# Mutating a nanobody against a BolA-like protein

The starting design is a 120-residue nanobody modelled against a largely helical patch of a BolA-like protein from Saccharomycetales.

Target sequence: MWKIAIRRYTTLGLDPAEKHIYDKLQKALDPKSLFVKDVSGGCGSMYAINIESKAFNGINVVKQHRLVNSILKDEISKWHGLQLVTKPVKD

Starting nanobody: QVQLQESGGGLVQAGGSLRLSCAASGSISHILRTDWDRQAPGKQRELVATITLAGRTTYADSVKGRFTISRDNAKNTVYLQMNSLKPEDTAVYYCNALIIPDDGGERNYWGQGTQVTVSS

This is the structural model for those sequences.
């Protein structure tokens, strides 16, 4: 469950590369919730990212993903894969 | 290539109002965050107000209730409405923004500043 993983990782468990990605998204999108995990076994080549933000409100999922890809353009260019989930904030 | 330009500064009497503008120009994909800072002579630069892409606004305690930050996305312009101005608000006001240009990664950009002088 991503919520459980976010709670545990945001307090203790981010490696430097995960922290870089986390901090960049936090600054850019002010997310309500954010999860970042290297899912390549520590190699830094594949990430899972879940992000919920009001910045996604009113735009479709393709545009939501395009926004995240634009923020992480340099990082994603070096990765082999990305598992991305984006979610607008319901009021 | 991306540039920020402040405008709207000037001389105003205490109790008066000014509206500053921060216009972003160039090949811009997204403006993620815009801050207004100010620096009075002999003092450190102070964060005054912030607006983010998500719509969150924050203000320094010294200006809360008197200043309002807003934006017009169609014009790529952020405004600072300054009401009930005090001599202590005298400073050069700078905008800075975290911007994704069309052809690069995100970077901070700074304007050159606009002078605000509040006389008693």
């Amino acid at each position: 469950m991503w919520k459980i993983a976010i709670r545990r990782y945001t307090t203790l468990g981010l490696d430097p590369a995960e922290k870089h990605i986390y901090d960049k998204l936090q600054k850019a999108l002010d997310p309500k919730s954010l999860f970042v995990k290297d899912v390549s076994g520590g190699c830094g080549s594949m990430y899972a990212i879940n992000i919920e933000s009001k910045a996604f409100n009113g735009i479709n999922v393709v545009k939501q993903h395009r926004l995240v890809n634009s923020i992480l353009k340099d990082e994603i260019s070096k990765w082999h894969g990305l598992q991305l989930v984006t979610k607008p904030v319901k009021d | 290539q991306v540039q920020l330009q402040e405008s709207g500064g000037g001389l105003v009497q205490a109790g008066g109002s000014l509206r500053l503008s921060c216009a972003a120009s160039g090949s811009i994909s997204h403006i993620l965050r815009t801050d207004w800072d100010r620096q009075a002579p002999g003092k450190q630069r102070e964060l005054v107000a912030t607006i983010t892409l998500a719509g969150r606004t924050t203000y320094a305690d010294s200006v809360k209730g008197r200043f309002t930050i807003s934006r017009d996305n169609a014009k790529n312009t952020v405004y600072l409405q300054m009401n009930s101005l005090k001599p202590e608000d005298t400073a050069v006001y700078y905008c800075n923004a975290l911007i994704i240009p069309d052809d690069g990664g995100e970077r901070n950009y700074w304007g050159q500043g606009t002078q605000v002088t509040v006389s008693s």

Numbering runs sequentially along each chain, without an antibody scheme. All structures and effects on binding here are computed rather than measured.

In the binder's CDR1 loop, His30 rests against target Leu67, and Leu32 against target Ala28 and Ile71. In CDR2, Leu53 meets target Ala55 and Leu67, Ala54 lies against target Lys54, and target Asp30 takes a hydrogen bond from Thr52 and a salt bridge from Arg56. In CDR3, Ile100 sits on target Ser70 and Ile71.

## Trial 1: L32R, G104S

The predicted outcome for L32R with G104S, compared with the starting design, is a large loss. Binder Leu32 had nonpolar partners in target Ala28 and Ile71, while Gly104 only grazed target Lys73. The variant cannot be placed reliably. A charge probably suits the leucine's site poorly, though neither mutation is tested alone.

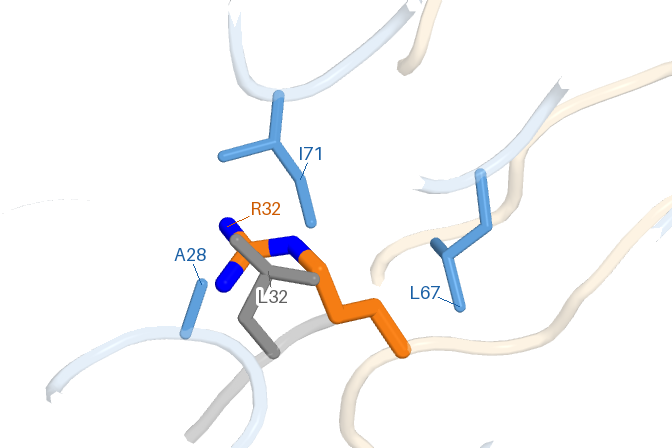
L32R beside target Ala28, Leu67 and Ile71, with the old side chain gray, the new one orange and target residues blue. Here and below, any dashes link polar atoms that lie close in one sampled model; the description keeps to bonds found in a majority of the models.

## Trial 2: G55D, R56K, L98D

The G55D, R56K, L98D variant is predicted to bind about as tightly as the running best and is not kept. Binder Lys56 still touches target Asp30 but lacks the arginine's salt bridge, and neither new aspartate makes a lasting contact. The bridge seems dispensable in this combination.

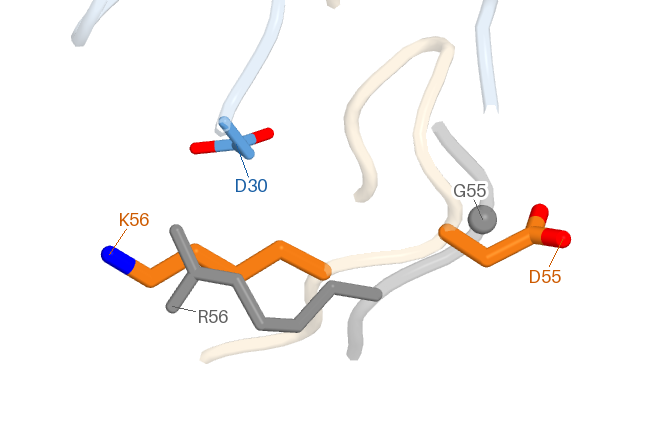
R56K and G55D, with target Asp30.

## Trial 3: H30F, G104D

Should H30F and G104D be made, recognition of the target is expected to improve greatly, so this variant becomes the running best. Binder Phe30 keeps the contact with target Leu67 and adds Lys63. Binder Asp104 forms a salt bridge with target Lys73, while binder Ile100 leaves target Ile71. Both the more hydrophobic ring and the charge pair may contribute.

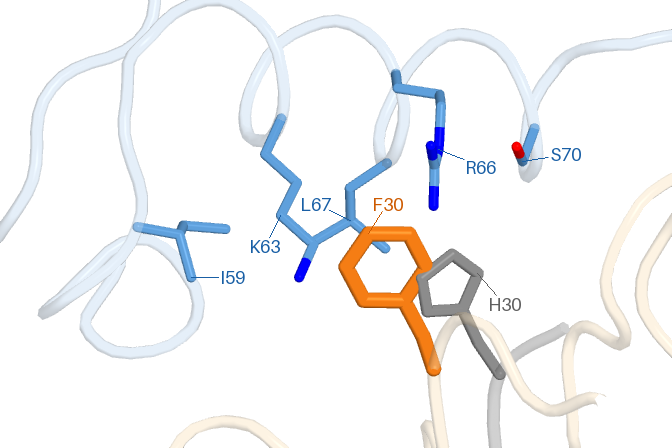
H30F among target Ile59, Lys63, Arg66, Leu67 and Ser70.

## Trial 4: T52S

For T52S, the computed outcome against the running best is a loss, and threonine stays. Binder Ser52 retains the hydrogen bond to target Asp30 but no longer fits closely against it. Threonine's extra methyl group probably supplies useful packing.

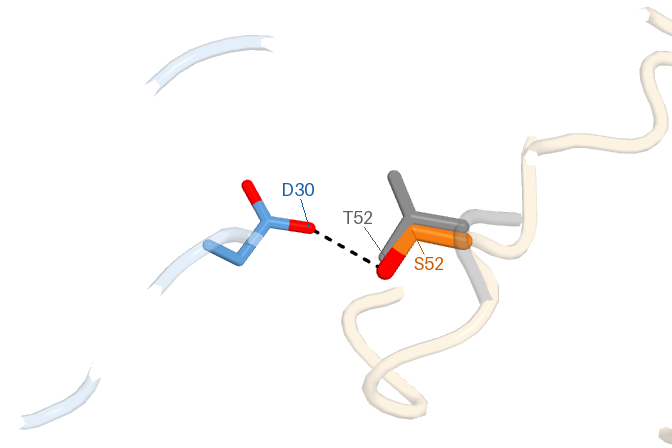
T52S next to target Asp30.

## Trial 5: S29Y, L53V, A54W

With S29Y, L53V and A54W, the nanobody is predicted to bind far less tightly than the running best. Binder Ser29 brushed target Arg66, Leu53 met target Ala55 and Leu67, and Ala54 lay against target Asp30. No dependable arrangement emerges for the variant. Tryptophan may crowd the target while valine reaches too little of it.

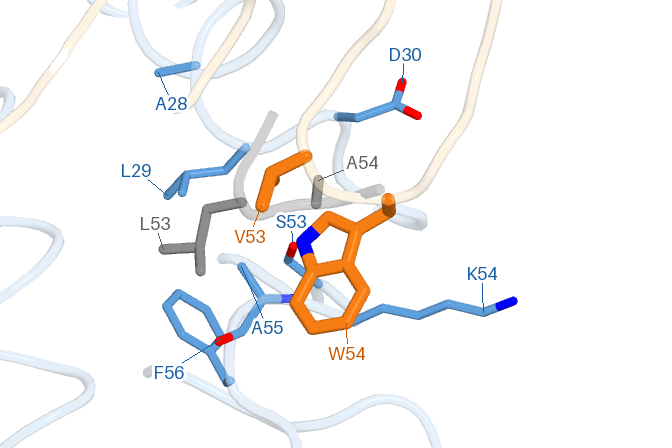
A54W and L53V, with target residues including Asp30, Lys54 and Ala55.

## Trial 6: L32I, I100L, G105D

If L32I, I100L and G105D are made, modelled recognition deteriorates sharply. Binder Leu32 and Ile100 rested on target Ile71 and Ser70 respectively, and Gly105 skimmed target Ser70 and Lys73. The variant's placement is uncertain, so contacts cannot show whether altered branching or the replaced glycine matters more.

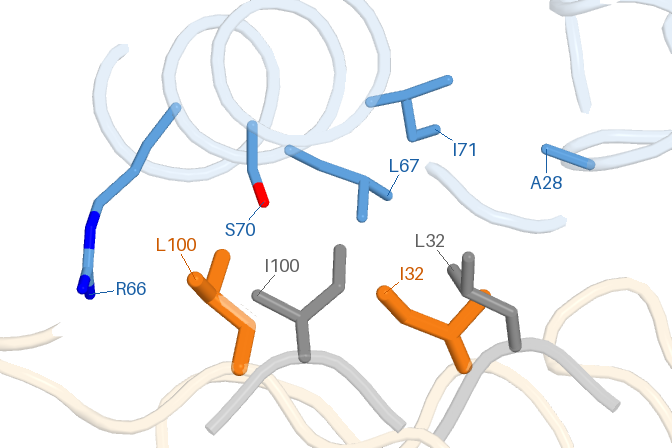
I100L and L32I near target Ala28, Leu67, Ser70 and Ile71.

## Trial 7: F30L, L32F, T52I

The predicted result of F30L, L32F and T52I is a large loss relative to the running best. The replaced residues touched target Lys63, Leu67, Ile71 and Asp30, and no trustworthy model of the new contacts results. Binder position 30 loses its ring, 32 gains bulk and 52 loses its hydroxyl; any of these could hurt.

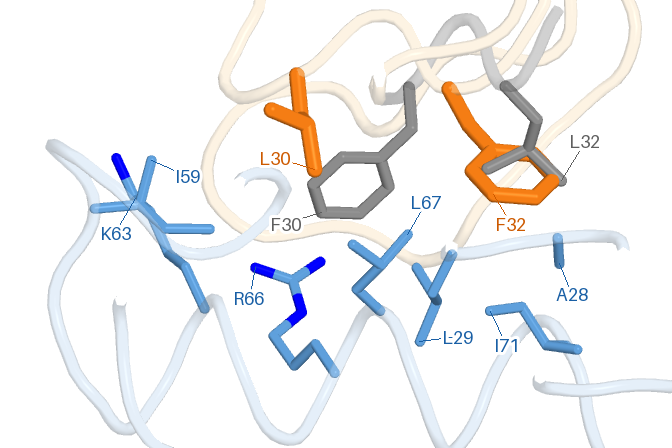
F30L and L32F facing target Ala28, Lys63, Leu67 and Ile71.

## Trial 8: L32T, G105T

The L32T, G105T variant is expected to bind much less tightly than the running best. Binder Thr32 gives up leucine's contact with target Ile71 and only grazes Leu67, while Thr105 just reaches target Lys73. A short, polar side chain probably covers this nonpolar patch poorly, although G105T may share the blame.

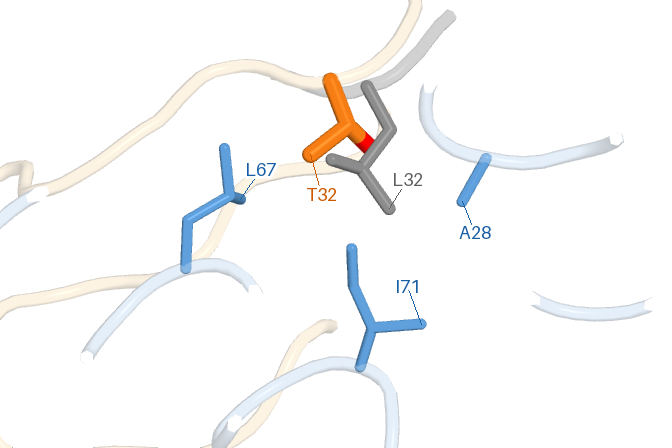
L32T beside target Ala28, Leu67 and Ile71.

## Trial 9: F30R, L32F, A54Y

Should F30R, L32F and A54Y be made, recognition is predicted to fall steeply. The original nonpolar residues lay against target Lys63, Leu67, Ile71 and Asp30, whereas the variant finds no convincing fit. The arginine may be repelled by target Lys63 and Arg66, and the new rings may lack room.

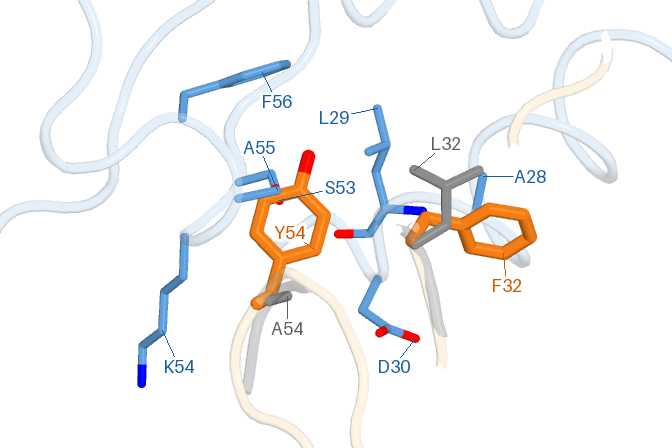
A54Y and L32F laid onto the earlier design's pose, near target Ala28, Asp30 and Lys54.

## Trial 10: S29G, F30V, D104P

For S29G, F30V and D104P, the modelled outcome is a large loss against the running best. Besides trimming binder Ser29, these mutations remove the ring on target Lys63 and Leu67 and the carboxylate paired with target Lys73. Either removal could be costly, but the new complex is too uncertain to tell.

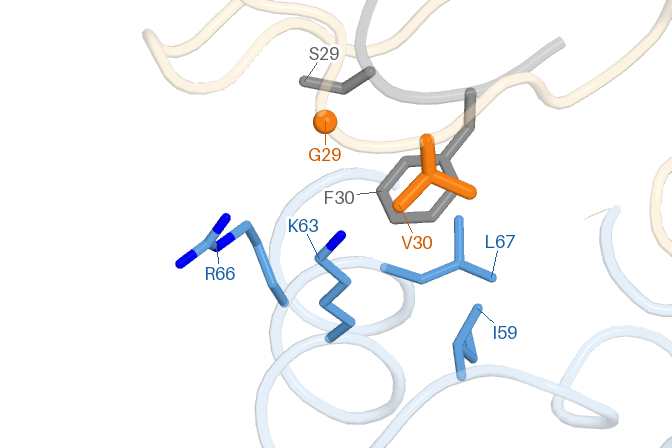
F30V and S29G, with target Ile59, Lys63, Arg66 and Leu67.

## Trial 11: L53I, A54N

The L53I, A54N variant is computed to bind far more weakly than the running best. Binder Leu53 touched target Ala55 and Leu67, and Ala54 touched target Asp30; their replacements cannot be located with confidence. Asparagine may be too large or polar for the alanine's space, though this trial does not separate the mutations.

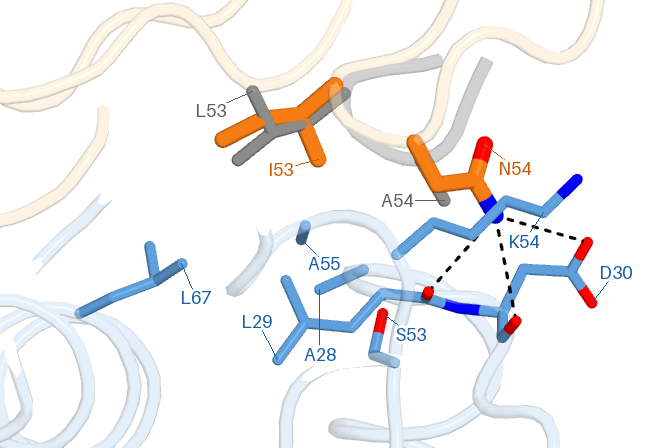
A54N and L53I near target Asp30, Lys54, Ala55 and Leu67.

## Trial 12: P101G

If P101G is made, predicted recognition improves, and the mutation joins H30F and G104D in the running best. Binder Pro101 had no persistent contact, and Gly101 only brushes target Arg66, but binder Asp104 gains a hydrogen bond to target Ser70. Removing proline's backbone constraint plausibly lets CDR3 settle against the helix.

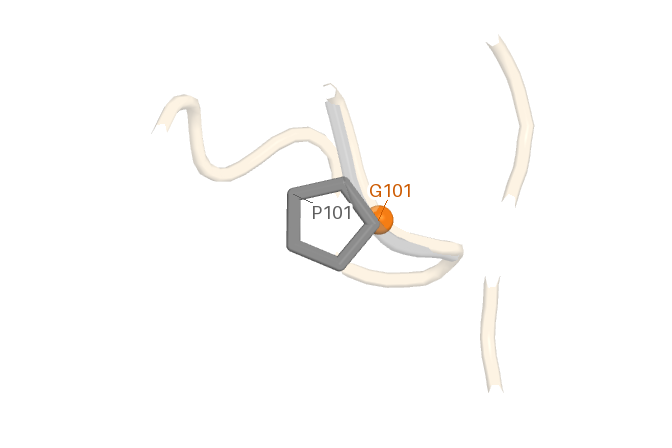
P101G, with no target residue close enough to be drawn.

## Trial 13: S29T, A54F

The expected outcome for S29T with A54F, set against the running best, is a large loss. In the running best, binder Ser29 hydrogen-bonds to target Arg66 and Ala54 nestles against target Asp30 and Lys54. The variant has no reliable placement. Crowding at binder position 54 is again plausible, but S29T may contribute.

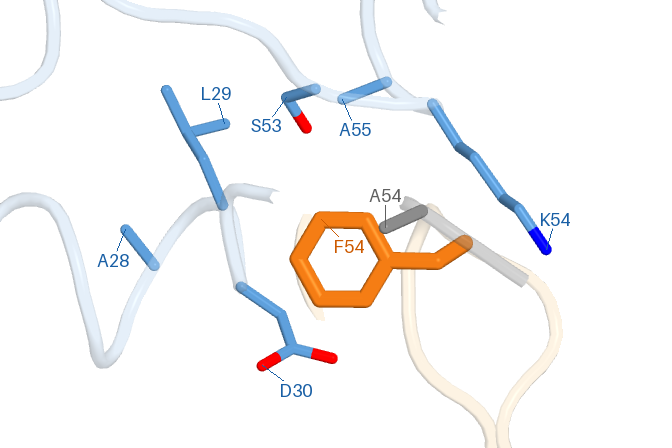
A54F among target residues including Asp30, Ser53 and Lys54.

## Trial 14: S29A, L53I, T57I

The S29A, L53I, T57I variant is predicted to bind more tightly than the running best and replaces it. Binder Ala29 loses serine's hydrogen bond to target Arg66, while binder Asp102 gains a backbone hydrogen bond to that arginine. Binder Ile53 keeps leucine's partners, and position 57 still makes no regular contact. Target Asp30 loses its hydrogen bond with binder Thr52 and its contact with binder Ala54.

These exchanges do not clearly explain the gain. They do show that Ile53 can be accommodated, which points toward A54N as the problem in trial 11.

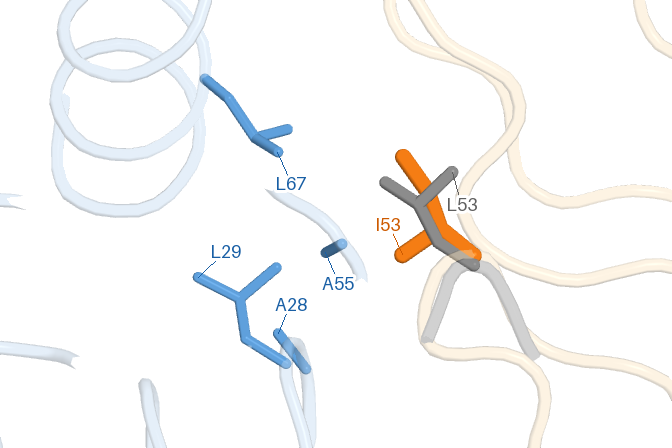
L53I beside target Ala28, Leu29, Ala55 and Leu67.

## Trial 15: A29D, F30M, G101W

Should A29D, F30M and G101W be made, recognition is expected to deteriorate greatly. Binder Met30 meets target Ile59, Lys63 and Leu67 but misses Arg66, which the phenylalanine now reaches. Binder Asp29 has no stable partner, and Trp101 merely grazes target Ser70.

Although binder Ala54 picks up target Leu29, Ile53 leaves target Leu67. Target Arg66 also loses its hydrogen bond with binder Asp102 and a salt bridge it had with binder Asp104. Disruption around this arginine may explain much of the loss.

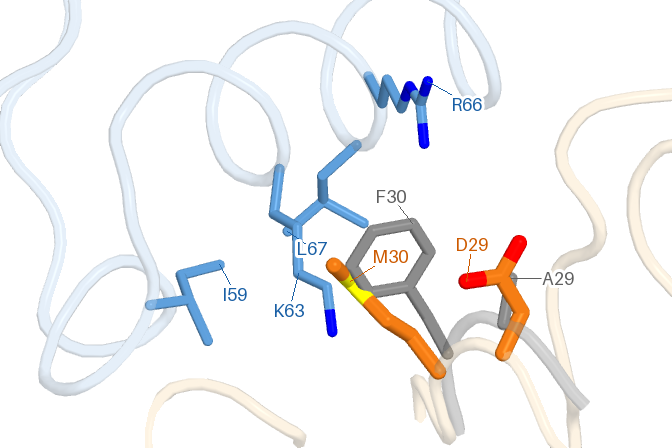
F30M and A29D, with target Ile59, Lys63, Arg66 and Leu67.

## Trial 16: R33K, I53L

The predicted outcome for R33K with I53L is a wash, and the running best stands. Neither side chain at binder position 33 engages the target steadily. Binder Leu53 covers target Ala55 and Leu67 as isoleucine does, and Thr52 regains its hydrogen bond to target Asp30. Either isomer appears to serve.

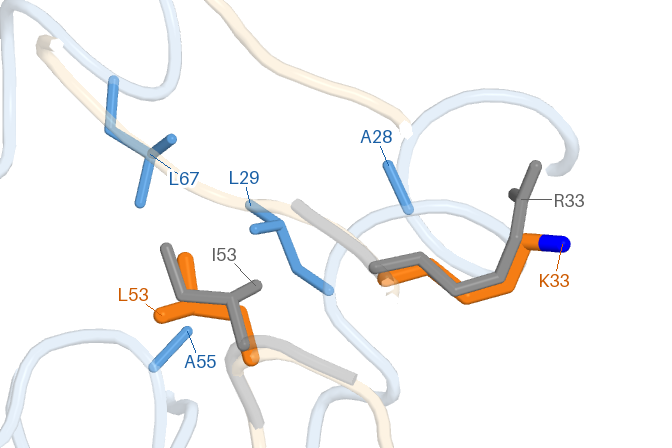
I53L and R33K, with target Ala28, Leu29, Ala55 and Leu67.

## Trial 17: D102E

The D102E variant is modelled as binding about as tightly as the running best and is not adopted. Binder Glu102 keeps the backbone hydrogen bond to target Arg66 and adds a salt bridge to it. The cost of ordering a longer side chain may offset the new charge pair.

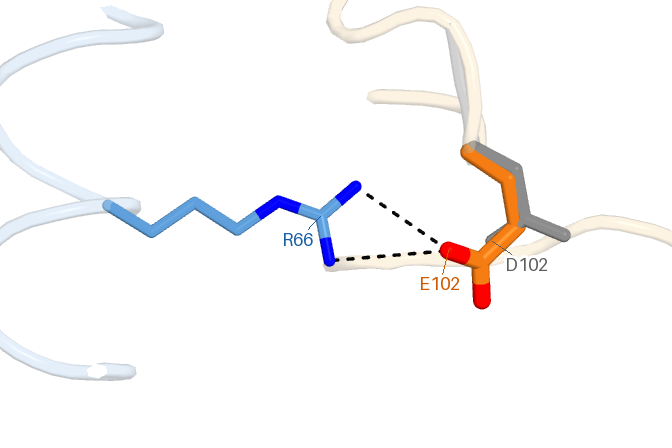
D102E next to target Arg66.

## Trial 18: I53V, R56H, D103E

If I53V, R56H and D103E are made, computed recognition worsens sharply. Binder Val53 keeps target Ala55 but loses Leu67, His56 trades the salt bridge with target Asp30 for a faint touch, and Glu103 drops a marginal contact with target Lys73. Binder Asp102 gains a salt bridge to target Arg66, but Asp104 loses its bonds to target Arg66 and Ser70. Valine's shorter reach and the lost polar contacts may both matter.

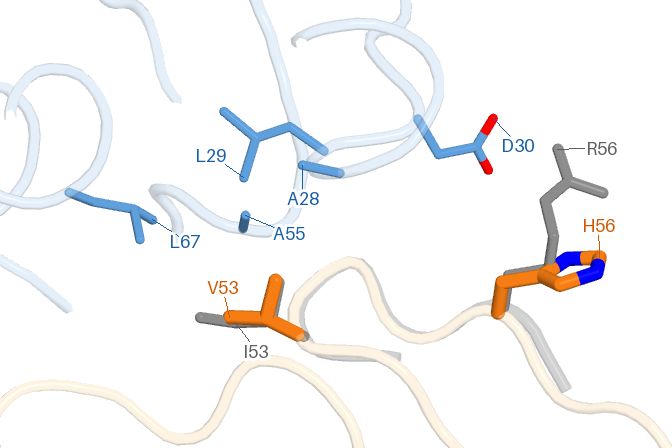
I53V and R56H near target Asp30, Ala55 and Leu67.

## The best design

The design from trial 14 is the best overall and is predicted to bind far better than the start. It carries S29A, H30F, L53I, T57I, P101G and G104D.

Final sequence: QVQLQESGGGLVQAGGSLRLSCAASGSIAFILRTDWDRQAPGKQRELVATITIAGRITYADSVKGRFTISRDNAKNTVYLQMNSLKPEDTAVYYCNALIIGDDDGERNYWGQGTQVTVSS

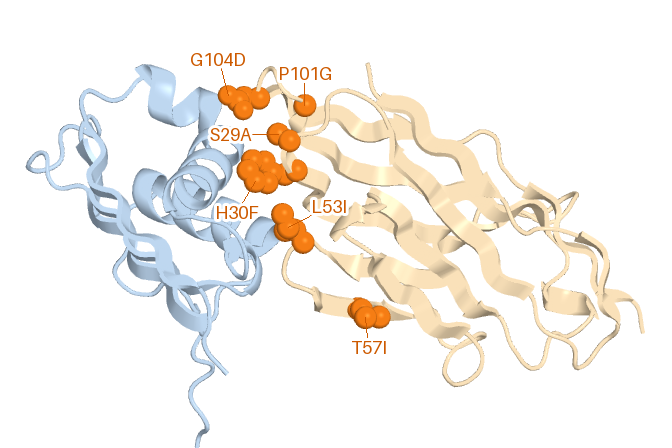
The whole final complex, with the target pale blue, the binder pale orange and side chains that differ from the start as orange spheres.

## What this target wants from a binder

The predictions favor nonpolar cover around target Leu67, flanked by polar contacts. Binder Phe30 lies across target Lys63, Arg66 and Leu67, while isoleucine or leucine at binder position 53 spans target Ala55 and Leu67. In CDR3, Ile100 rests on target Ser70, Asp104 bonds to target Arg66 and Ser70, and either acidic residue at 102 makes a backbone hydrogen bond to target Arg66.

Single mutations favor glycine over proline at binder position 101 and threonine over serine at 52. Binder Arg56 pairs with target Asp30, though lysine appears tolerable.

The predictions also favor keeping binder Leu32 and a small Ala54, and they discourage replacing Phe30 or Gly105 or shortening position 53 to valine. These cautions come from combined mutations, so they reflect recurring patterns rather than isolated effects.